# Fitting a minibinder to the loops of a thioredoxin-like protein

How does a binder grip a surface where aromatic and aliphatic side chains lie among exposed backbone groups and charges? Burying the greasy parts is generally favorable, but polar groups stripped of water need new partners. That was the problem posed by this target, a thioredoxin-like fold domain-containing protein from Betaproteobacteria.

Target sequence: MTTATATPNESRPKASALPLPSSLKTAASGAAGRGQPLVVMTTLDGCPYCEVVRNNYLLPMLRAGEIEAVQIDVLDKRRNLQNFEGELVSPADQARAWKARFTPTVLFFDAQGREVAERLVGIGLPDFYGAYLDARLKEARARLR

Starting minibinder, 90 residues: MEIRVSVREVARLGPRRVVLRVEVEVDGERFGFTKPVDIYEESLSAAEFELVDLSRRLRRAGVSPEEIQRILKEIREKIERVIEEARRSR

In silico complex, binder last:
């Protein structure tokens, strides 16, 4: 059994991050209890447009209580994540299962792991990202009712 | 408005890389880029810069933001298809 080395997480308190979920089921159930979809952002270190989506949109909205959002790293094979099926998988394997390895990708889930709005892949036309995010959230919230 | 999307492998650069040509034709006017990609890498974040630039050029040519989203979706699907085909030919 390998001894745990010092984690790279100590270098990450400088970066703004969304919560890292231990369970998608639990996170999505909590969001649904508040009438919200679970917003999941795929991310990768060194991805400039991931920083734009996180810092200009998702993190401010999360801090304002407007959304329920988490992130997963598409190359993270070290953490265990409980998926919607109850299985323990790595975040990398879950992103692969969703075919969501382009970053940033933003997904919208109900408590059962069904997508309740069309995912946002990449940044697209950056000046319109906020409008498309708002439309997706409206759609997702309506489908939860 | 007549829009056509094409993604092709136009060259090989050793065992891991191909050169992609991405083109979008809008009412006869052509937009696009050419970029080497590693066919075994999982992320295309570097290509995202080219996709953003292409999106801005399409916007200036009068393509709606919604249509640009559909175009980008088609481009990404075709890129993945070309990469899969390139992997199979190894």
């Amino acid at each position: 059994m390998t001894t745990a080395t010092a984690t790279p997480n100590e270098s990450r308190p400088k970066a703004s991050a969304l919560p890292l979920p231990s369970s998608l089921k639990t996170a999505a159930s909590g969001a649904a209890g508040r009438g919200q979809p679970l917003v999941v952002m795929t991310t990768l270190d060194g991805c400039p447009y991931c920083e734009v989506v996180r810092n200009n949109y998702l993190l401010p909205m999360l801090r304002a209580g407007e959304i329920e959002a988490v992130q997963i790293d598409v190359l993270d094979k070290r953490r265990n994540l409980q998926n919607f099926e109850g299985e323990l998988v790595s975040p990398a394997d879950q992103a692969r299962a969703w075919k969501a390895r382009f970053t940033p990708t933003v997904l919208f889930f109900d408590a059962q792991g069904r997508e309740v709005a069309e995912r946002l892949v990449g940044i697209g036309l950056p000046d319109f990202y906020g409008a498309y995010l708002d439309a997706r959230l409206k759609e997702a919230r309506a489908r939860l009712r | 408005m007549e829009i056509r999307v094409s993604v092709r492998e136009v060259a090989r650069l050793g065992p891991r890389r191909v050169v992609l040509r991405v083109e979008v034709e809008v009412d006869g006017e052509r937009f696009g880029f050419t970029k080497p990609v590693d066919i075994y890498e999982e992320s295309l974040s570097a290509a995202e810069f080219e996709l953003v630039d292409l999106s801005r050029r399409l916007r200036r040519a009068g393509v709606s933001p919604e249509e640009i989203q559909r175009i980008l979706k088609e481009i990404r699907e075709k890129i993945e298809r070309v990469i899969e085909e390139a992997r199979r030919s190894r």

All structures and binding effects here were computed, and none was checked by experiment. Each variant was made from, and compared with, the best design so far, called the parent. Edits always refer to the binder.

## The binder's loop and helical face

The L44Y variant was predicted to leave the stability of the complex about unchanged. In the binder's loop, leucine had rested against target Phe102, whereas tyrosine reached the target's Leu44 and Cys47. One packing site was apparently traded for another of similar value, and the edit was not kept.

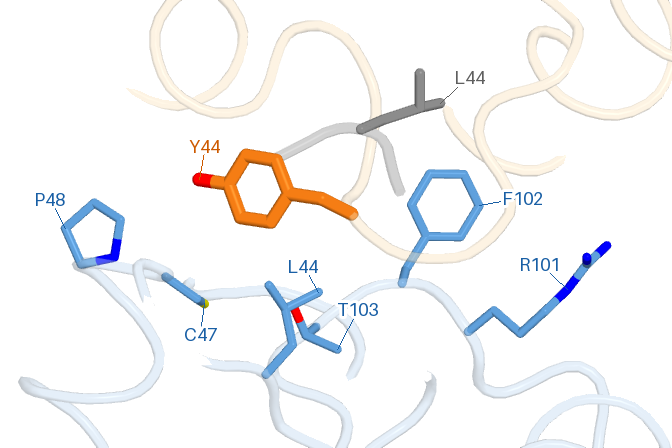
L44Y near target Leu44, Cys47 and Phe102, with the old side chain gray, the new one orange and target residues blue. These views use one predicted model apiece and draw its polar contacts as dashes; a bond that most other predictions lack is treated as absent in the text.

Combining E48D and V52Y in the first helix was predicted to destabilize the complex severely. Binder Glu48 had lain against target Tyr49 and hydrogen-bonded to the backbone of target Ile123, while binder Val52 touched target Tyr49 and Pro126. The variant could not be placed reliably. Aspartate's shorter reach, tyrosine's bulk or both could have been responsible.

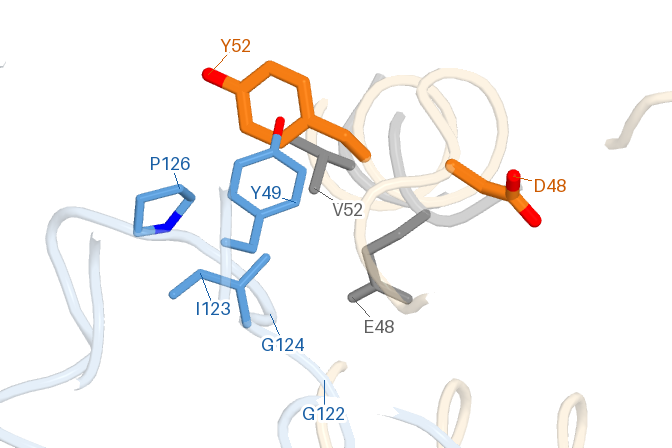
V52Y and E48D with target Tyr49, Ile123 and Pro126.

V52I alone was predicted to destabilize the complex. Isoleucine adds just one carbon, yet valine's fit against target Tyr49 and Pro126 gave way to an uncertain binding mode. Together with the tyrosine variant, this suggested little spare room at position 52.

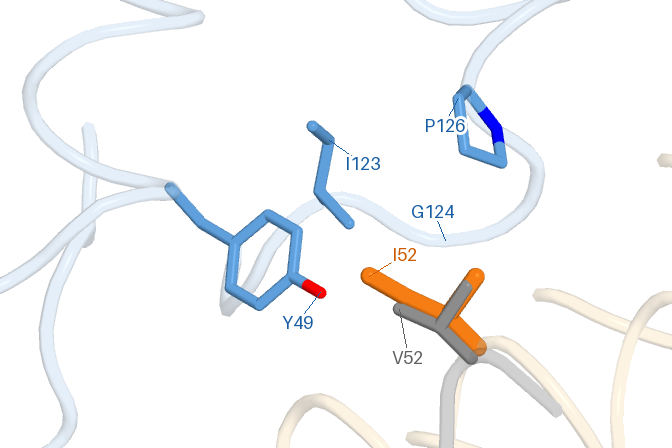
V52I beside target Tyr49 and Pro126.

With F49P in the first helix and P65G in the second, the prediction was a less stable complex. Binder Phe49 had covered target Pro48 and Tyr49, and binder Pro65 had met target Leu125 and Phe128. No dependable arrangement replaced these contacts. Proline can distort a helix and glycine offers no side chain for packing, so either edit could have contributed.

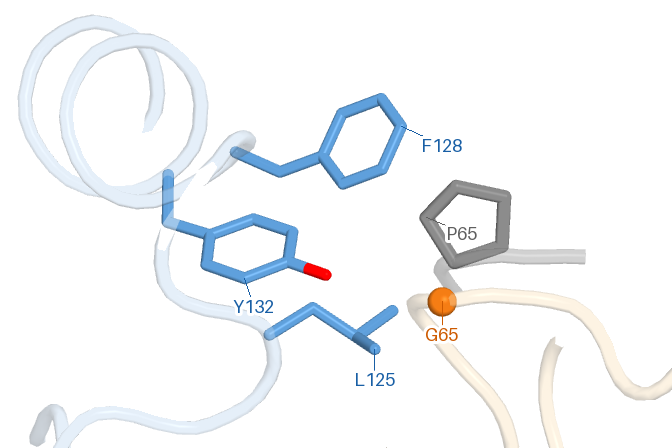
P65G with target Leu125, Phe128 and Tyr132.

The pair P65E and Q69E was predicted to destabilize the complex greatly. In the parent, Pro65 faced target Leu125 and Phe128, and Gln69 leaned on target Tyr132. The variant's placement was unresolved, but putting carboxylates against this largely nonpolar patch may have carried a desolvation cost. The starting design remained the parent.

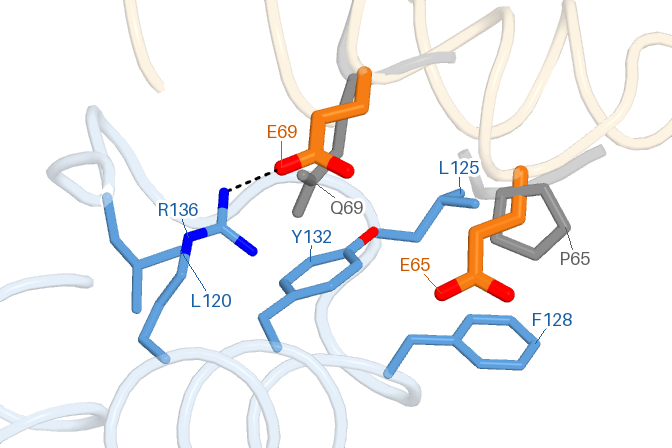
P65E and Q69E near target Leu125, Phe128 and Tyr132.

## The first helix and the charged rim

S55G, in the first helix, was predicted to stabilize the complex and was carried forward. Serine had grazed target Gly124 and Leu125, and glycine grazed only the latter. The gains appeared elsewhere: binder Glu48 met target Phe102, the backbone of binder Pro65 hydrogen-bonded to target Tyr132, and binder Glu66 formed a salt bridge with target Arg136. Removing the side chain perhaps let the helices settle more comfortably around the target loop.

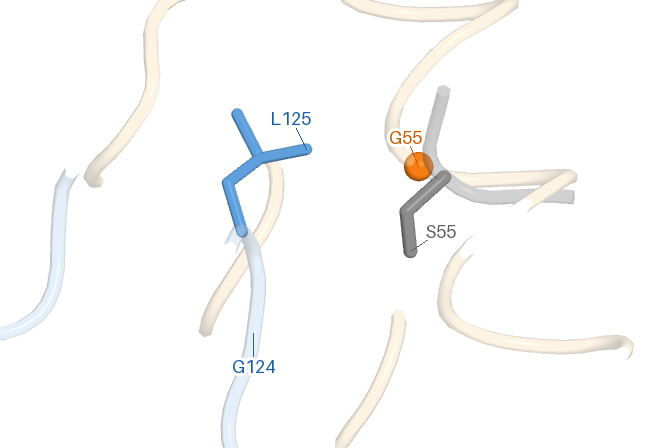
S55G opposite target Gly124 and Leu125.

E66A, in the second helix, made no appreciable difference to predicted stability and was dropped. The salt bridge to target Arg136 disappeared, leaving alanine just brushing target Tyr132. Meanwhile, binder Lys73 replaced binder Arg70 as the partner of target Glu118, and binder Arg87 approached the similarly charged target Arg101. The Glu66 bridge seemed dispensable, as surface ion pairs often are.

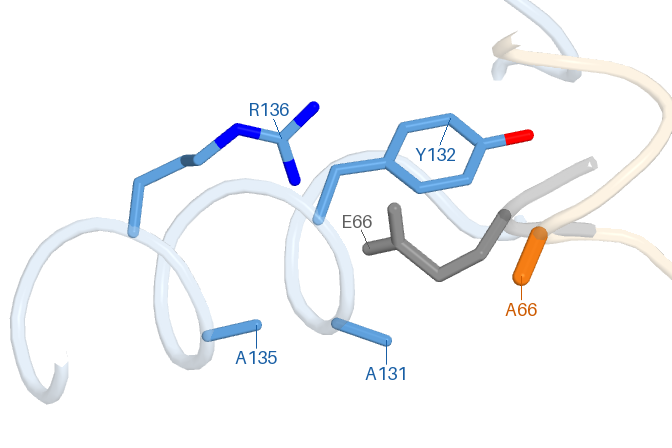
E66A with target Tyr132 and Arg136.

Shortening two acids through E42D and E48D was also predicted to be roughly neutral, so the parent stayed. In this parent, loop residue Glu42 only skimmed target Leu75, whereas Asp42 paired with target Arg96 and Arg101. Binder Asp48 retained target Tyr49 but lost target Phe102. These changes may have offset each other, although the tolerance of Asp48 here pointed toward V52Y as the larger problem earlier.

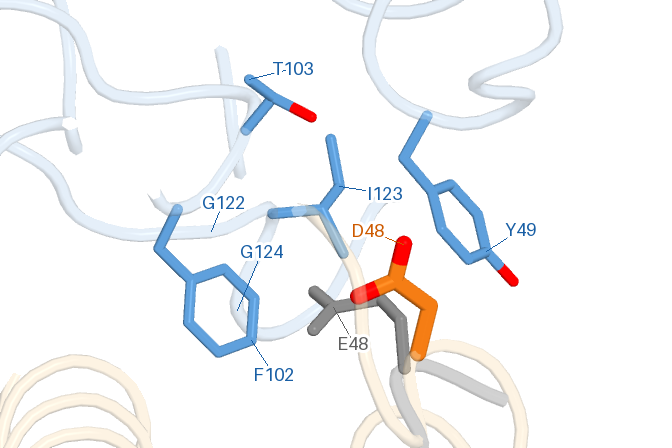
E48D among target Tyr49, Phe102 and Ile123.

The first-helix edit A47L was predicted to stabilize the complex, giving a new parent. Alanine had made no consistent contact, and leucine reached just to the edge of target Phe102. A backbone-to-backbone hydrogen bond appeared between binder Leu44 and target Arg101, though the contacts gained with S55G vanished and binder Arg87 drew near that same arginine. Leucine may have helped seat the neighboring loop, but these mixed changes offered only a partial explanation.

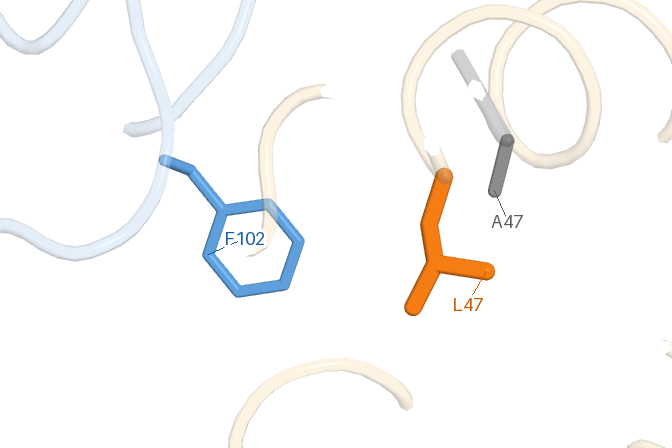
A47L beside target Phe102.

Reversing a charge with E48K was predicted to destabilize the complex sharply. The glutamate had nestled against target Tyr49 and Gly122 while hydrogen-bonding to the backbone of target Ile123. With lysine, no credible docking emerged. A carboxylate can accept a hydrogen bond from a backbone NH and lysine's ammonium group cannot, which plausibly contributed to the preference for an acid here.

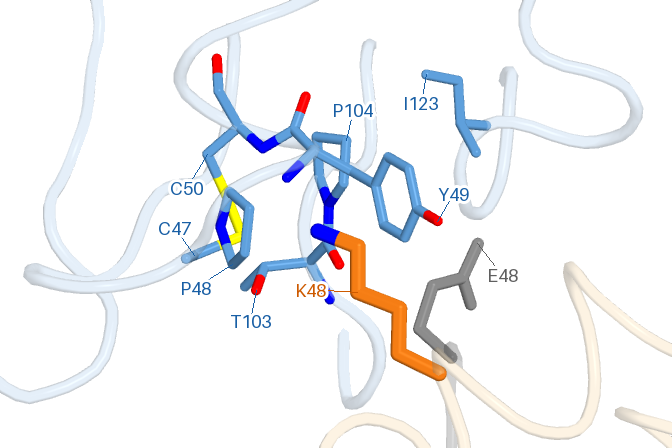
E48K laid onto the parent's pose, with target Cys47, Tyr49 and Ile123.

A large destabilization was likewise predicted for E42R, L44E and E48R together. In the parent, Glu42 paired with target Arg96, Leu44 lay against target Arg101 and Phe102, and Glu48 held the target backbone at Ile123. The variant had no well-defined position. Charge repulsion, lost nonpolar packing and a missing hydrogen-bond acceptor were all possible causes, with E48K lending support to the last. Neither charge-reversed variant was kept.

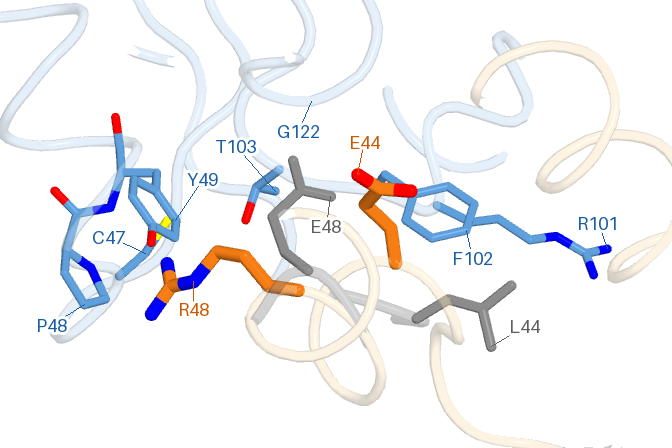
E48R and L44E superimposed on the parent's pose, near target Tyr49, Arg101 and Phe102.

## The second helix and the supporting strands

V19I and K35Y, in the second and third strands, were predicted to stabilize the complex, and both were retained. Neither position touched the target consistently before or after, so contacts did not explain the result. Isoleucine and tyrosine both suit beta strands, and the pair may have supported the binder's fold.

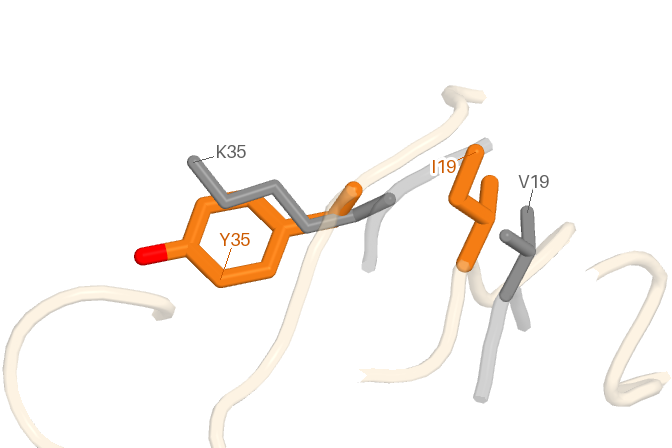
V19I and K35Y, with no target residue close enough to draw.

In the second helix, R76E was predicted to destabilize the complex and was discarded. Glutamate preserved arginine's packing against target Phe102 and Val121, but could not donate its hydrogen bond to the Val121 backbone. Binder Leu51 replaced binder Glu80 against target Phe102, while binder Pro65 and Gln69 gained contacts with target Tyr132 and Arg136, respectively. Those additions apparently did not make up for losing the donor.

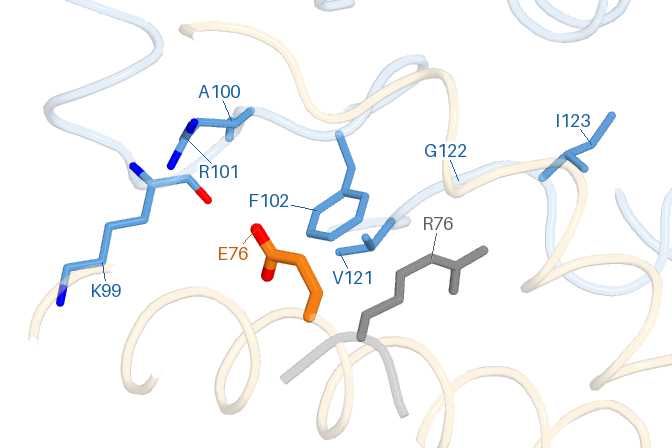
R76E with target Arg101, Phe102 and Val121.

For L72K, the predicted destabilization was large, and the parent stood. Leucine had lain over target Gly124, whereas the lysine variant found no reliable seat. Glycine leaves the backbone open to close packing, and burying a charge there was probably costly.

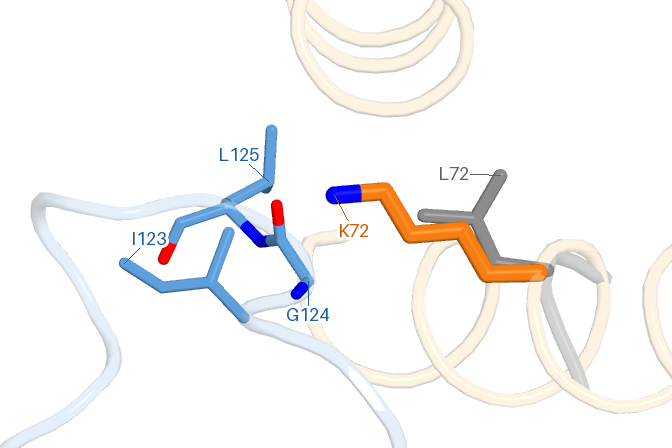
L72K overlaid on the parent's pose, with target Ile123, Gly124 and Leu125.

Together, P65A and I68T were predicted to destabilize the complex strongly and were set aside. Binder Pro65 and Ile68 had shared target Leu125, with the proline also reaching target Phe128. The variant's orientation was uncertain. Losing the proline ring could have mattered, as could introducing threonine, which is polar and less suited to helices.

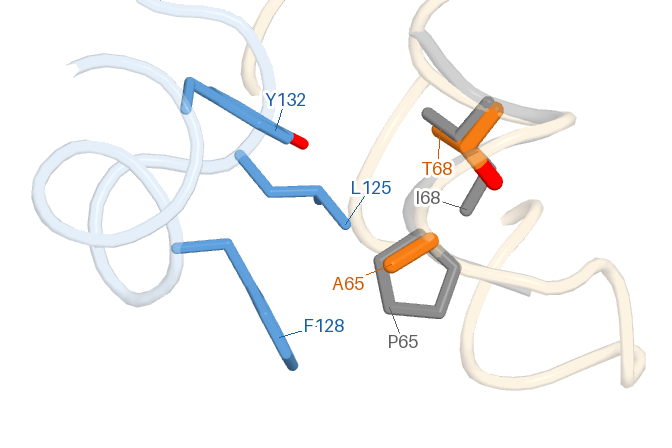
P65A and I68T placed on the parent's pose, with target Leu125, Phe128 and Tyr132.

The variant carrying L13E, V18A and G28D was predicted to stabilize the complex and became the parent. These positions, two in strands and the last in a loop, had no persistent target contact in either form. Binder Ser45 newly touched target Thr103, suggesting an indirect adjustment that could not be assigned to any one edit.

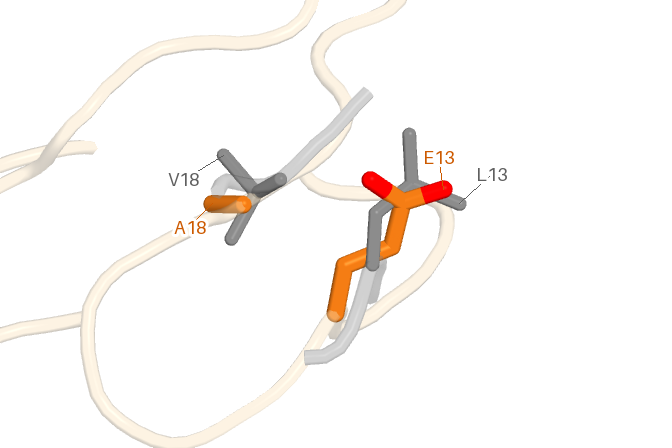
L13E and V18A, with no target residue near enough to show.

I68A was predicted to stabilize the complex and was kept. Alanine still touched target Leu125, and binder Arg59 now joined it there. A smaller, nonpolar, helix-friendly residue may have accommodated that leucine better. Lost bulk at position 68 therefore seemed an unlikely explanation for the P65A and I68T result.

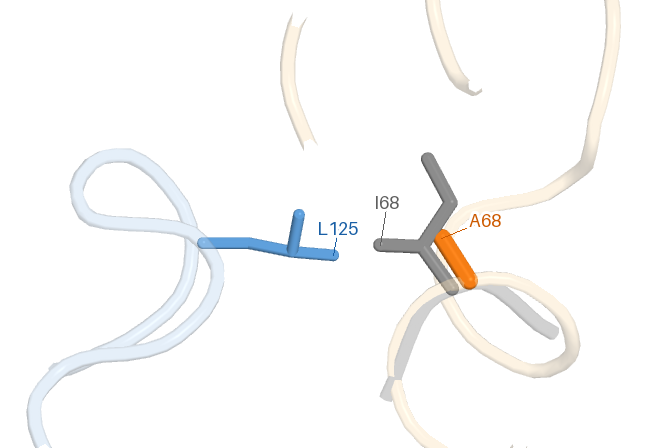
I68A against target Leu125.

## The assembled interface

The best design combined L13E, V18A, V19I, G28D, K35Y, A47L, S55G and I68A. It was predicted to form a far more stable complex than the starting design, with a confidently modeled interface.

Final sequence: MEIRVSVREVAREGPRRAILRVEVEVDDERFGFTYPVDIYEESLSALEFELVDLGRRLRRAGVSPEEAQRILKEIREKIERVIEEARRSR

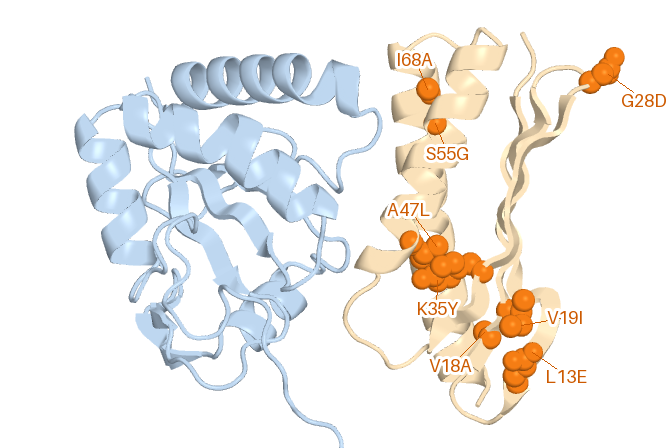
The final complex, with the target pale blue, the binder pale orange and side chains that differ from the start as orange spheres.

The predictions favored a binder that satisfied the backbone of the target loop from Val121 to Gly124. That meant an acid at binder position 48, where the final glutamate hydrogen-bonded to target Ile123 and Gly124, a donor such as arginine at 76, and nonpolar leucine at 72. Around target Leu125 and Pro126, they favored compact binder residues: Gly55, Ala68 and nothing larger than Val52.

Binder Leu44, Leu47 and Leu51 gathered around target Phe102 in the favored model. Binder Phe49, Pro65 and Gln69 also supplied packing, though none was edited alone. The rim salt bridge from Glu66 appeared optional, and some edits away from the interface helped. The changes to avoid, by these predictions, were positive charge at 48 or 72, an acid at 76, extra bulk at 52 and, more tentatively, replacing Pro65.